The starting design is a helical minibinder of 85 residues, set against a class II aldolase/adducin N-terminal domain-containing protein from Microbacterium.

Target sequence: MPHPSAPQDRADAAVAQVLIARTREQLCEACATASALPSPAAVSARVDGTDLFVITPDAADLSSVGPSQTSVFGIDGRIVSAPWDRRTAPSSASSEHAGIHRAGAGRSAASCAGRIVHAPTPAAALRAIAEPAGFPPADRAHPGSRTSLPSGKVGETHHITDPHHTRSTQ

Starting binder sequence: SILEEMKKYTKSKYPDVQKEAIQGTGNYLIANDPKAYLKQLKSIKSLEEAKARLTLIESLLKEDPNDKQLKKYYKVIKKAVKAMQ

Here is the predicted structure of the unmutated complex.
Amino acid sequence: MPHPSAPQDRADAAVAQVLIARTREQLCEACATASALPSPAAVSARVDGTDLFVITPDAADLSSVGPSQTSVFGIDGRIVSAPWDRRTAPSSASSEHAGIHRAGAGRSAASCAGRIVHAPTPAAALRAIAEPAGFPPADRAHPGSRTSLPSGKVGETHHITDPHHTRSTQ
Amino acid sequence: SILEEMKKYTKSKYPDVQKEAIQGTGNYLIANDPKAYLKQLKSIKSLEEAKARLTLIESLLKEDPNDKQLKKYYKVIKKAVKAMQ
Repeated sequence: MPHPSAPQDRADAAVAQVLIARTREQLCEACATASALPSPAAVSARVDGTDLFVITPDAADLSSVGPSQTSVFGIDGRIVSAPWDRRTAPSSASSEHAGIHRAGAGRSAASCAGRIVHAPTPAAALRAIAEPAGFPPADRAHPGSRTSLPSGKVGETHHITDPHHTRSTQ
Repeated sequence: SILEEMKKYTKSKYPDVQKEAIQGTGNYLIANDPKAYLKQLKSIKSLEEAKARLTLIESLLKEDPNDKQLKKYYKVIKKAVKAMQ
């Protein structure tokens, strides 16, 4: 008697496996074009249609990250696949990224130096985390008043600790 | 379709992505269209693809060593690997 659901379970897992493969590639393509970051960083992307996300290791130079160094996690924070490269450890920020993906705030997230942002794509998340700390927009900030950047907004949100800079427009 | 999207990554420039996609599309076709998978095995174009498909079939045979269809896939893939070495 064949195992119940074994062929269909294998087919369902196969779809997830290829969606993971797609996500690893898209993540590494975005990393290849990213600007250098000031501290070790990680970037992640949700695997479409699943409760999984792919995340890079922590690295100051993400442009050298390949798919064998990525990890797969559930949005519940459990690791699903360790890096294939045995010398690579999963990102230390994986639980923070899981929180972003669980909240559904965006399909991608990036973390660096204690900050985490989300965005619709890995490239957008990397651009957001790489932006220098800036002054909030003038209509939301007044000299002597608190910065009022929305955190956790769907689509595009980044968290930037403002060291001081009033150049928010170009 | 999902199958066309899956096949796209069997040609990825990243060898690890290519291998993962070859295994995923193989598992999908074995479950849903065994004859189409056999056709794919007969048209393998690279040694790297042949080796990745052999790895999949060997792992499946470990679980079900007497499956006649898996044995047939194995024979086709072994011939392809041999012809390309």

All structures and outcomes here are model predictions, untested by experiment.

The binder lies mostly along a helical stretch of the target. From its first helix, M6 rests against target V15 and V18, Y9 meets target R22 and E25, and E5 forms a salt bridge with target R22. In the following loop, S12 hydrogen-bonds to target E25 and K13 pairs with target E29. Binder Y14 lies against target E25, E29 and P67, with a hydrogen bond to that same E29.

In the binder's second helix, D16 touches target W84, and V17 sits against target A21, E25 and P67. Binder E20 meets target Q17, A21 and W84 and forms a salt bridge with target R24. Binder N27, Y28 and A31, with L60 and E63 from the fourth helix, cover the region around target P7, R10 and V15.

Each trial swaps binder residues in the parent, meaning the best design so far.

## Trial 1: Y14->N

Binding is evaluated for Y14->N, which is predicted to hurt it badly. The loop tyrosine offers target E25, E29 and P67 a broad ring tipped with a hydroxyl. Asparagine can also form hydrogen bonds, but is probably too small to cover that surface. The variant cannot be placed reliably on the target, so its contacts are unknown, and the parent stays.

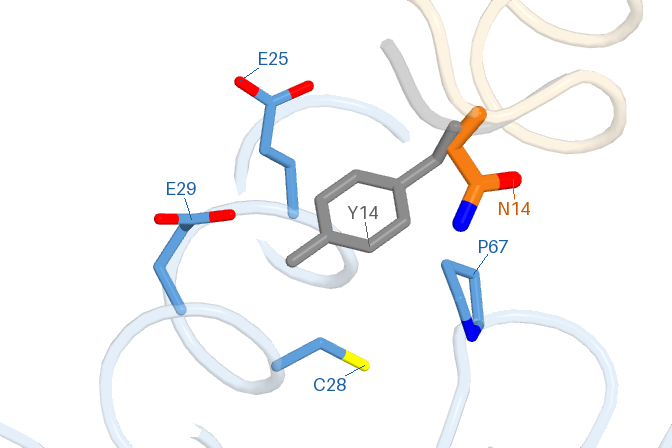
Y14->N laid onto the parent's pose, with the old side chain gray, the new one orange and target E25, C28, E29 and P67 blue. The close-ups each come from a single predicted structure, whose polar contacts are dashed; the description keeps to bonds found in a majority of the models.

## Trial 2: Y14->N + E20->A

If the binder undergoes Y14->N + E20->A, its complex is expected to form far less readily. Besides losing the tyrosine, it gives up the second-helix carboxylate that pairs with target R24. No dependable arrangement emerges, and the pair is dropped. Since Y14->N is already very costly alone, we cannot tell what the alanine contributes.

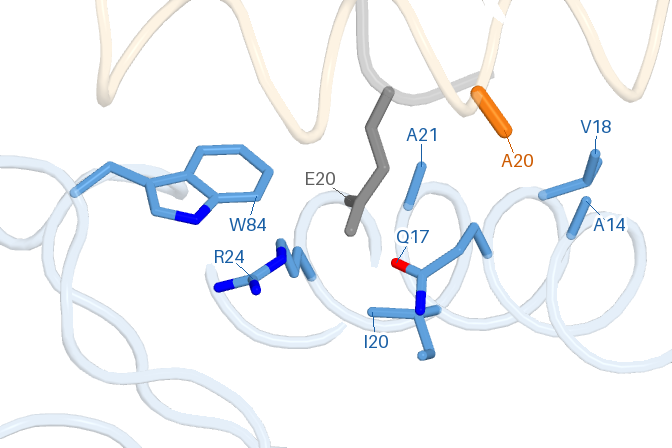
E20->A, with target residues including Q17, A21, R24 and W84.

## Trial 3: Y14->E

For the Y14->E variant, we'd expect binding to be much weaker than the parent's. A ring that hydrogen-bonds to target E29 gives way to a negative charge, which target E25 and E29 would plausibly repel. This is chemical inference, as the variant's position is uncertain. The parent is unchanged.

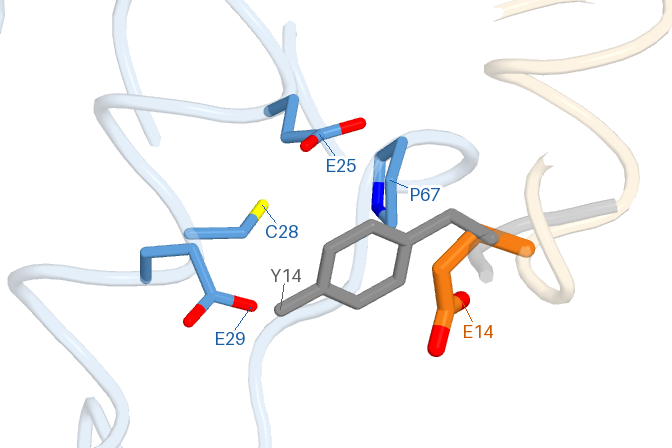
Y14->E laid onto the parent's pose, beside target E25, C28, E29 and P67.

## Trial 4: Y14->Q + E63->Y

With Y14->Q + E63->Y, the modelled complex seems far more loosely bound. Glutamine reaches further than asparagine but still has no ring, and tyrosine in the fourth helix cannot keep the salt bridge to target R10. The new contacts are unresolved, and the loss cannot be divided between the swaps. Neither is kept.

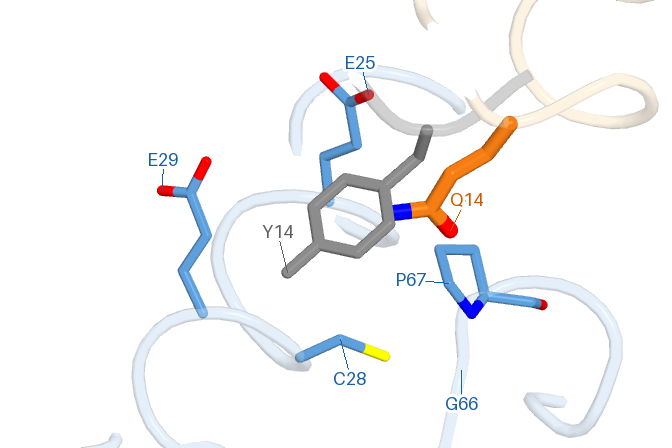
Y14->Q, with target E25, C28, E29, G66 and P67.

## Trial 5: D16->E

Looking at D16->E, the predicted binding verdict is favorable. Aspartate, early in the second helix, touches only target W84, whereas glutamate also reaches target P67 and S68. The charge is the same, so the extra methylene's reach is the likely benefit. Elsewhere, binder E20 loses contact with target Q17, and binder N27 with target R10. This variant becomes the parent.

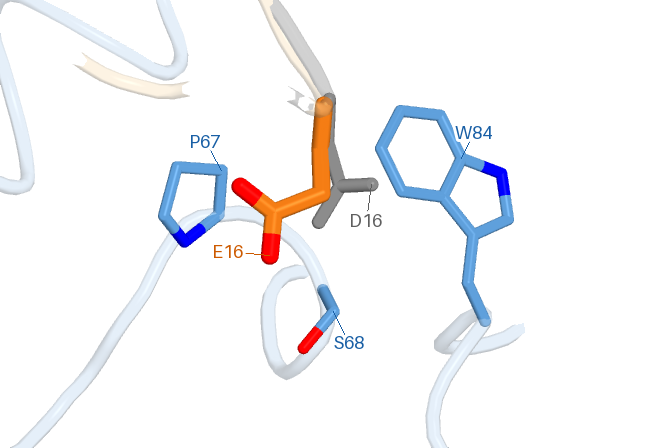
D16->E, with target P67, S68 and W84.

## Trial 6: Y14->F

Evaluating Y14->F gives a prediction that it hurts binding. In this parent, the tyrosine lies against target C28 as well as E25, E29 and P67. Phenylalanine keeps the rest but loses both the contact and the hydrogen bond with target E29. Only the hydroxyl is removed, which makes this a clean test of its value. The penalty is milder than for the earlier replacements, suggesting that the ring is useful too. Tyrosine stays.

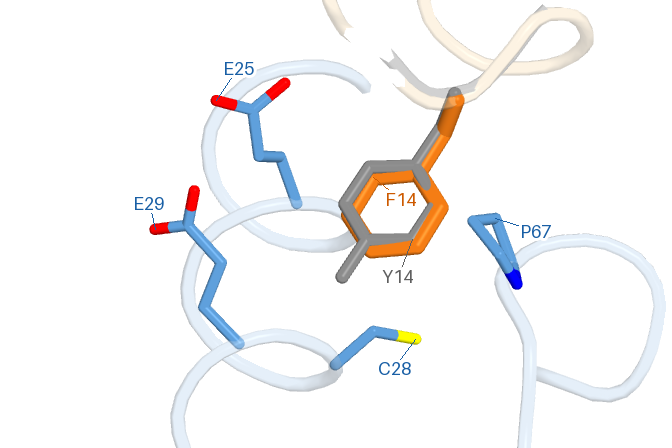
Y14->F, with target E25, C28, E29 and P67.

## Trial 7: Y14->H

If the binder undergoes Y14->H, the complex is predicted to form much less readily, and the swap is set aside. Histidine is aromatic and can donate a hydrogen bond, yet the variant finds no convincing placement. Its smaller, more polar ring may be unable to cover target P67 while reaching target E29.

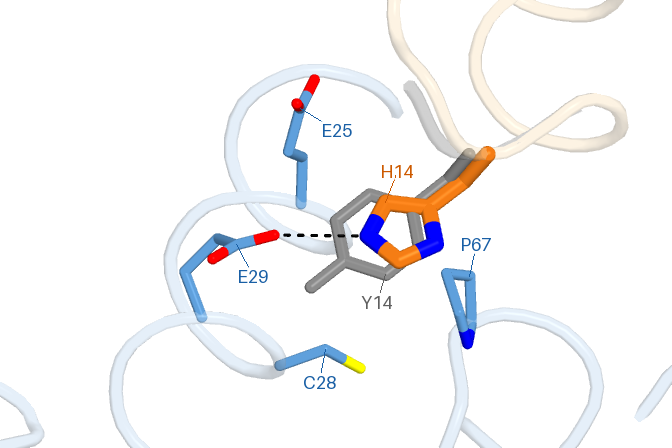
Y14->H, with target E25, C28, E29 and P67.

## Trial 8: M6->A + Y14->D

For M6->A + Y14->D, we'd expect far weaker binding than the parent's. Alanine removes most of the first-helix side chain covering target V15 and V18, while aspartate brings a negative charge toward target E25 and E29. Either could do harm, but neither is tested alone and the modelled geometry is unreliable. Both are discarded.

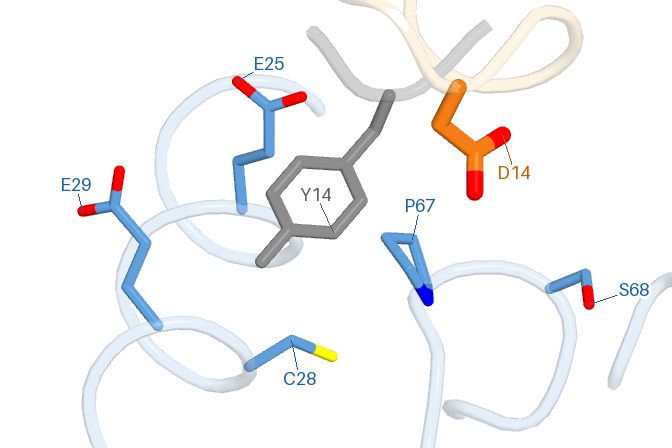
Y14->D, with target E25, C28, E29, P67 and S68.

## Trial 9: Y14->N

With Y14->N, now on the parent carrying D16->E, the computed complex seems much more loosely bound. Once again its arrangement is uncertain. The longer side chain at binder position 16 apparently cannot compensate for losing the tyrosine's ring and hydroxyl, and the parent stands.

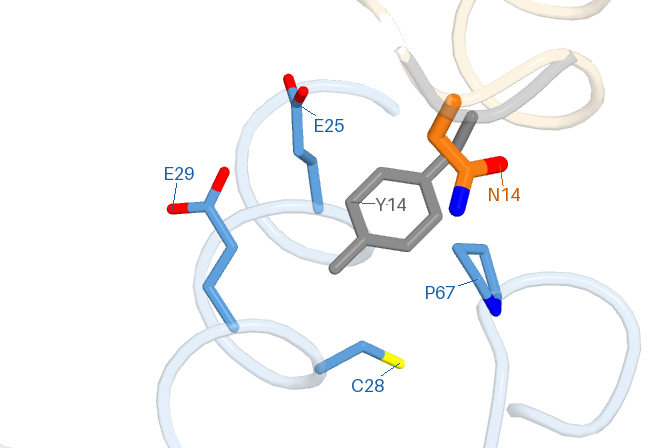
Y14->N, with target E25, C28, E29 and P67.

## Trial 10: Y14->W + V17->K

Looking at Y14->W + V17->K, the predicted verdict is strongly unfavorable. In the parent, both binder positions lean against target E25 and P67. Tryptophan may crowd this shared space, and lysine may fit poorly where compact valine meets target A21, even with acidic residues nearby. Without a trustworthy structure or separate swaps, both remain guesses. Neither swap goes forward.

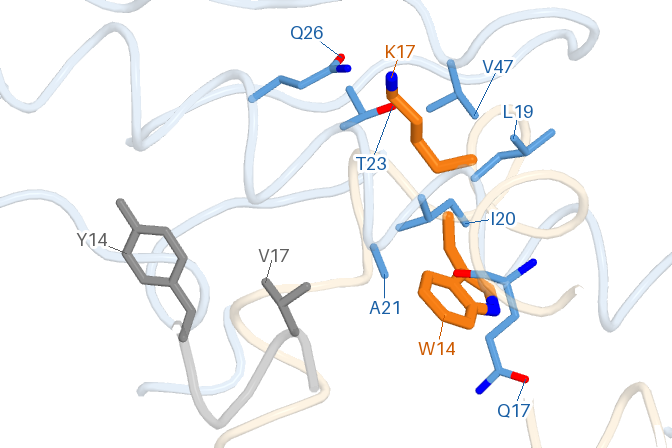
Y14->W + V17->K laid onto the parent's pose, with target residues including Q17, I20, A21 and Q26.

## Trial 11: N32->T

Binding is evaluated for N32->T, which is predicted to help. This second-helix position only grazes target A11 before and after, and binder E16 loses its contact with target S68, so the contacts do not explain the gain. The new parent carries D16->E + N32->T.

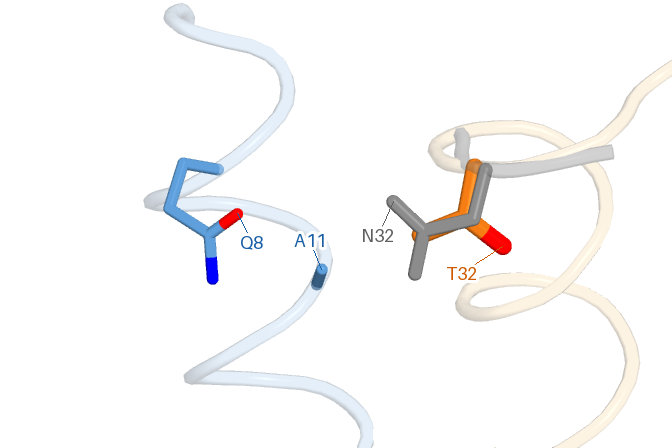
N32->T, with target Q8 and A11.

## Trial 12: Y14->N

If this parent undergoes Y14->N, its complex is expected to form far less readily. This time there are contacts to inspect: asparagine holds on to target P67 but loses target E25, C28 and E29, hydrogen bond included. Binder K13 also loses its salt bridge to target E29, and binder E16 parts from target P67, suggesting that the tyrosine helps seat its neighbors. A new hydrogen bond from binder N27 to target Q17 does not make up the difference, and the swap is dropped.

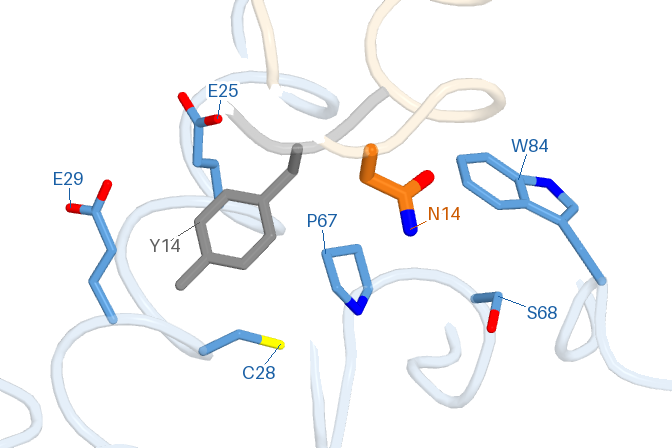
Y14->N, with target E25, C28, E29, P67, S68 and W84.

## Trial 13: E20->Y + R53->H

With E20->Y + R53->H, the modelled complex seems more tightly bound. Binder position 20 gives up target A21 and the salt bridge to target R24. Its new tyrosine lies against target Q17 and W84 and makes a backbone hydrogen bond with that glutamine. Meanwhile, binder Y14 loses target C28, and binder E16 loses target P67.

Binder position 53, in the fourth helix, has no lasting contact with the target in either form. A broad ring beside target W84 is therefore the more obvious explanation, but neither swap is isolated. Both pass into the parent.

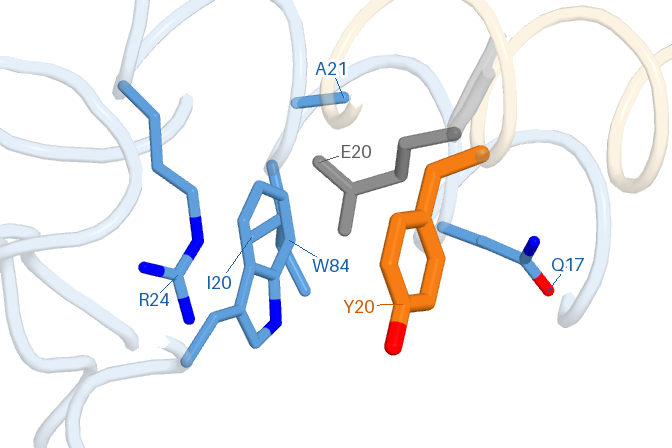
E20->Y, with target Q17, I20, A21, R24 and W84.

## Trial 14: Y28->R

For the Y28->R variant, we'd expect binding to be much weaker than the parent's. This second-helix tyrosine covers target A11 and V15, while arginine retains only the alanine. A flexible, charged side chain is probably a poor substitute for a ring on this nonpolar patch. The parent is retained.

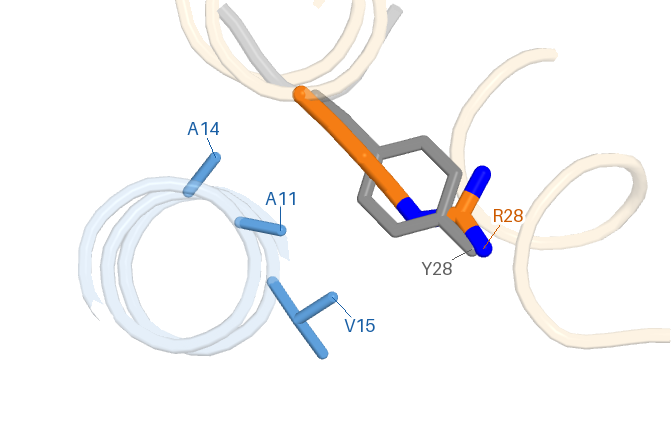
Y28->R, with target A11, A14 and V15.

## Trial 15: A21->L

Looking at A21->L, the computed binding verdict is strongly unfavorable. The binder's alanine, in the second helix, just brushes target V18, whereas leucine presses against target V18, A21 and R22. Binder N27 also gains a hydrogen bond to target Q17, and binder A31 reaches target R10.

However, the salt bridges from binder E5 and K13 to target R22 and E29 disappear, as does the contact between binder Y9 and target E25. The added bulk may lever the first helix and loop out of position, so that a local gain in packing costs more elsewhere. Alanine stays.

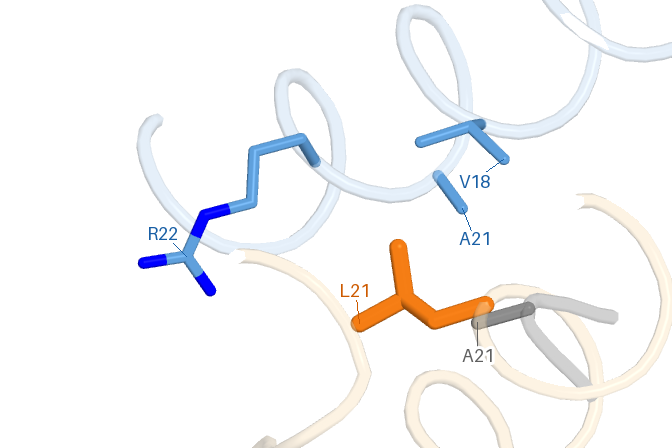
Binder A21->L, with target V18, A21 and R22.

## The resulting design

The best design comes from trial 13 and carries D16->E + E20->Y + N32->T + R53->H. It is predicted to bind far better than the start, with a confidently modelled interface.

Final binder sequence: SILEEMKKYTKSKYPEVQKYAIQGTGNYLIATDPKAYLKQLKSIKSLEEAKAHLTLIESLLKEDPNDKQLKKYYKVIKKAVKAMQ

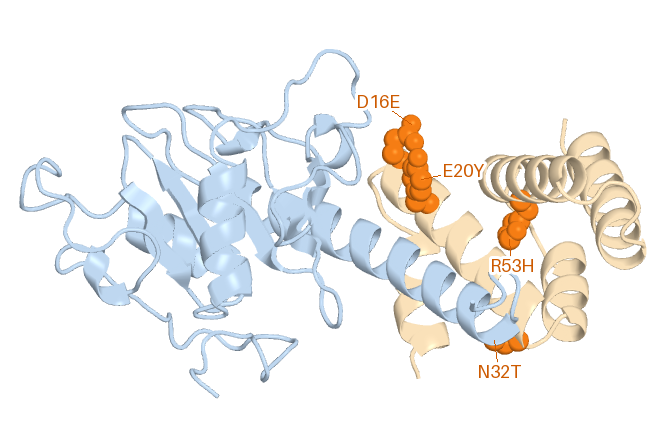
The whole final complex, with the target pale blue, the binder pale orange and the side chains that differ from the start as orange spheres.

## What this target wants

The predictions favor tyrosine at binder position 14, with its ring against target E25 and P67 and a hydrogen bond to target E29. They also favor tyrosine over arginine at binder position 28, facing nonpolar target A11 and V15, and a small side chain at binder position 21. Near target W84, they prefer glutamate to aspartate at binder position 16, and tyrosine at 20, though that is tested only alongside histidine at 53. Threonine at binder position 32 is favored for reasons that remain unclear.

The modelled interface also retains nonpolar contacts from binder I2, M6, V17 and A31, packing from Y9, a hydrogen bond from S12 and salt bridges from E5 and K13, although none of these positions is varied alone. The predictions argue against removing the ring or hydroxyl at binder position 14, putting an acid there beside the target's glutamates, or adding bulk at binder position 21 at the expense of the surrounding salt bridges.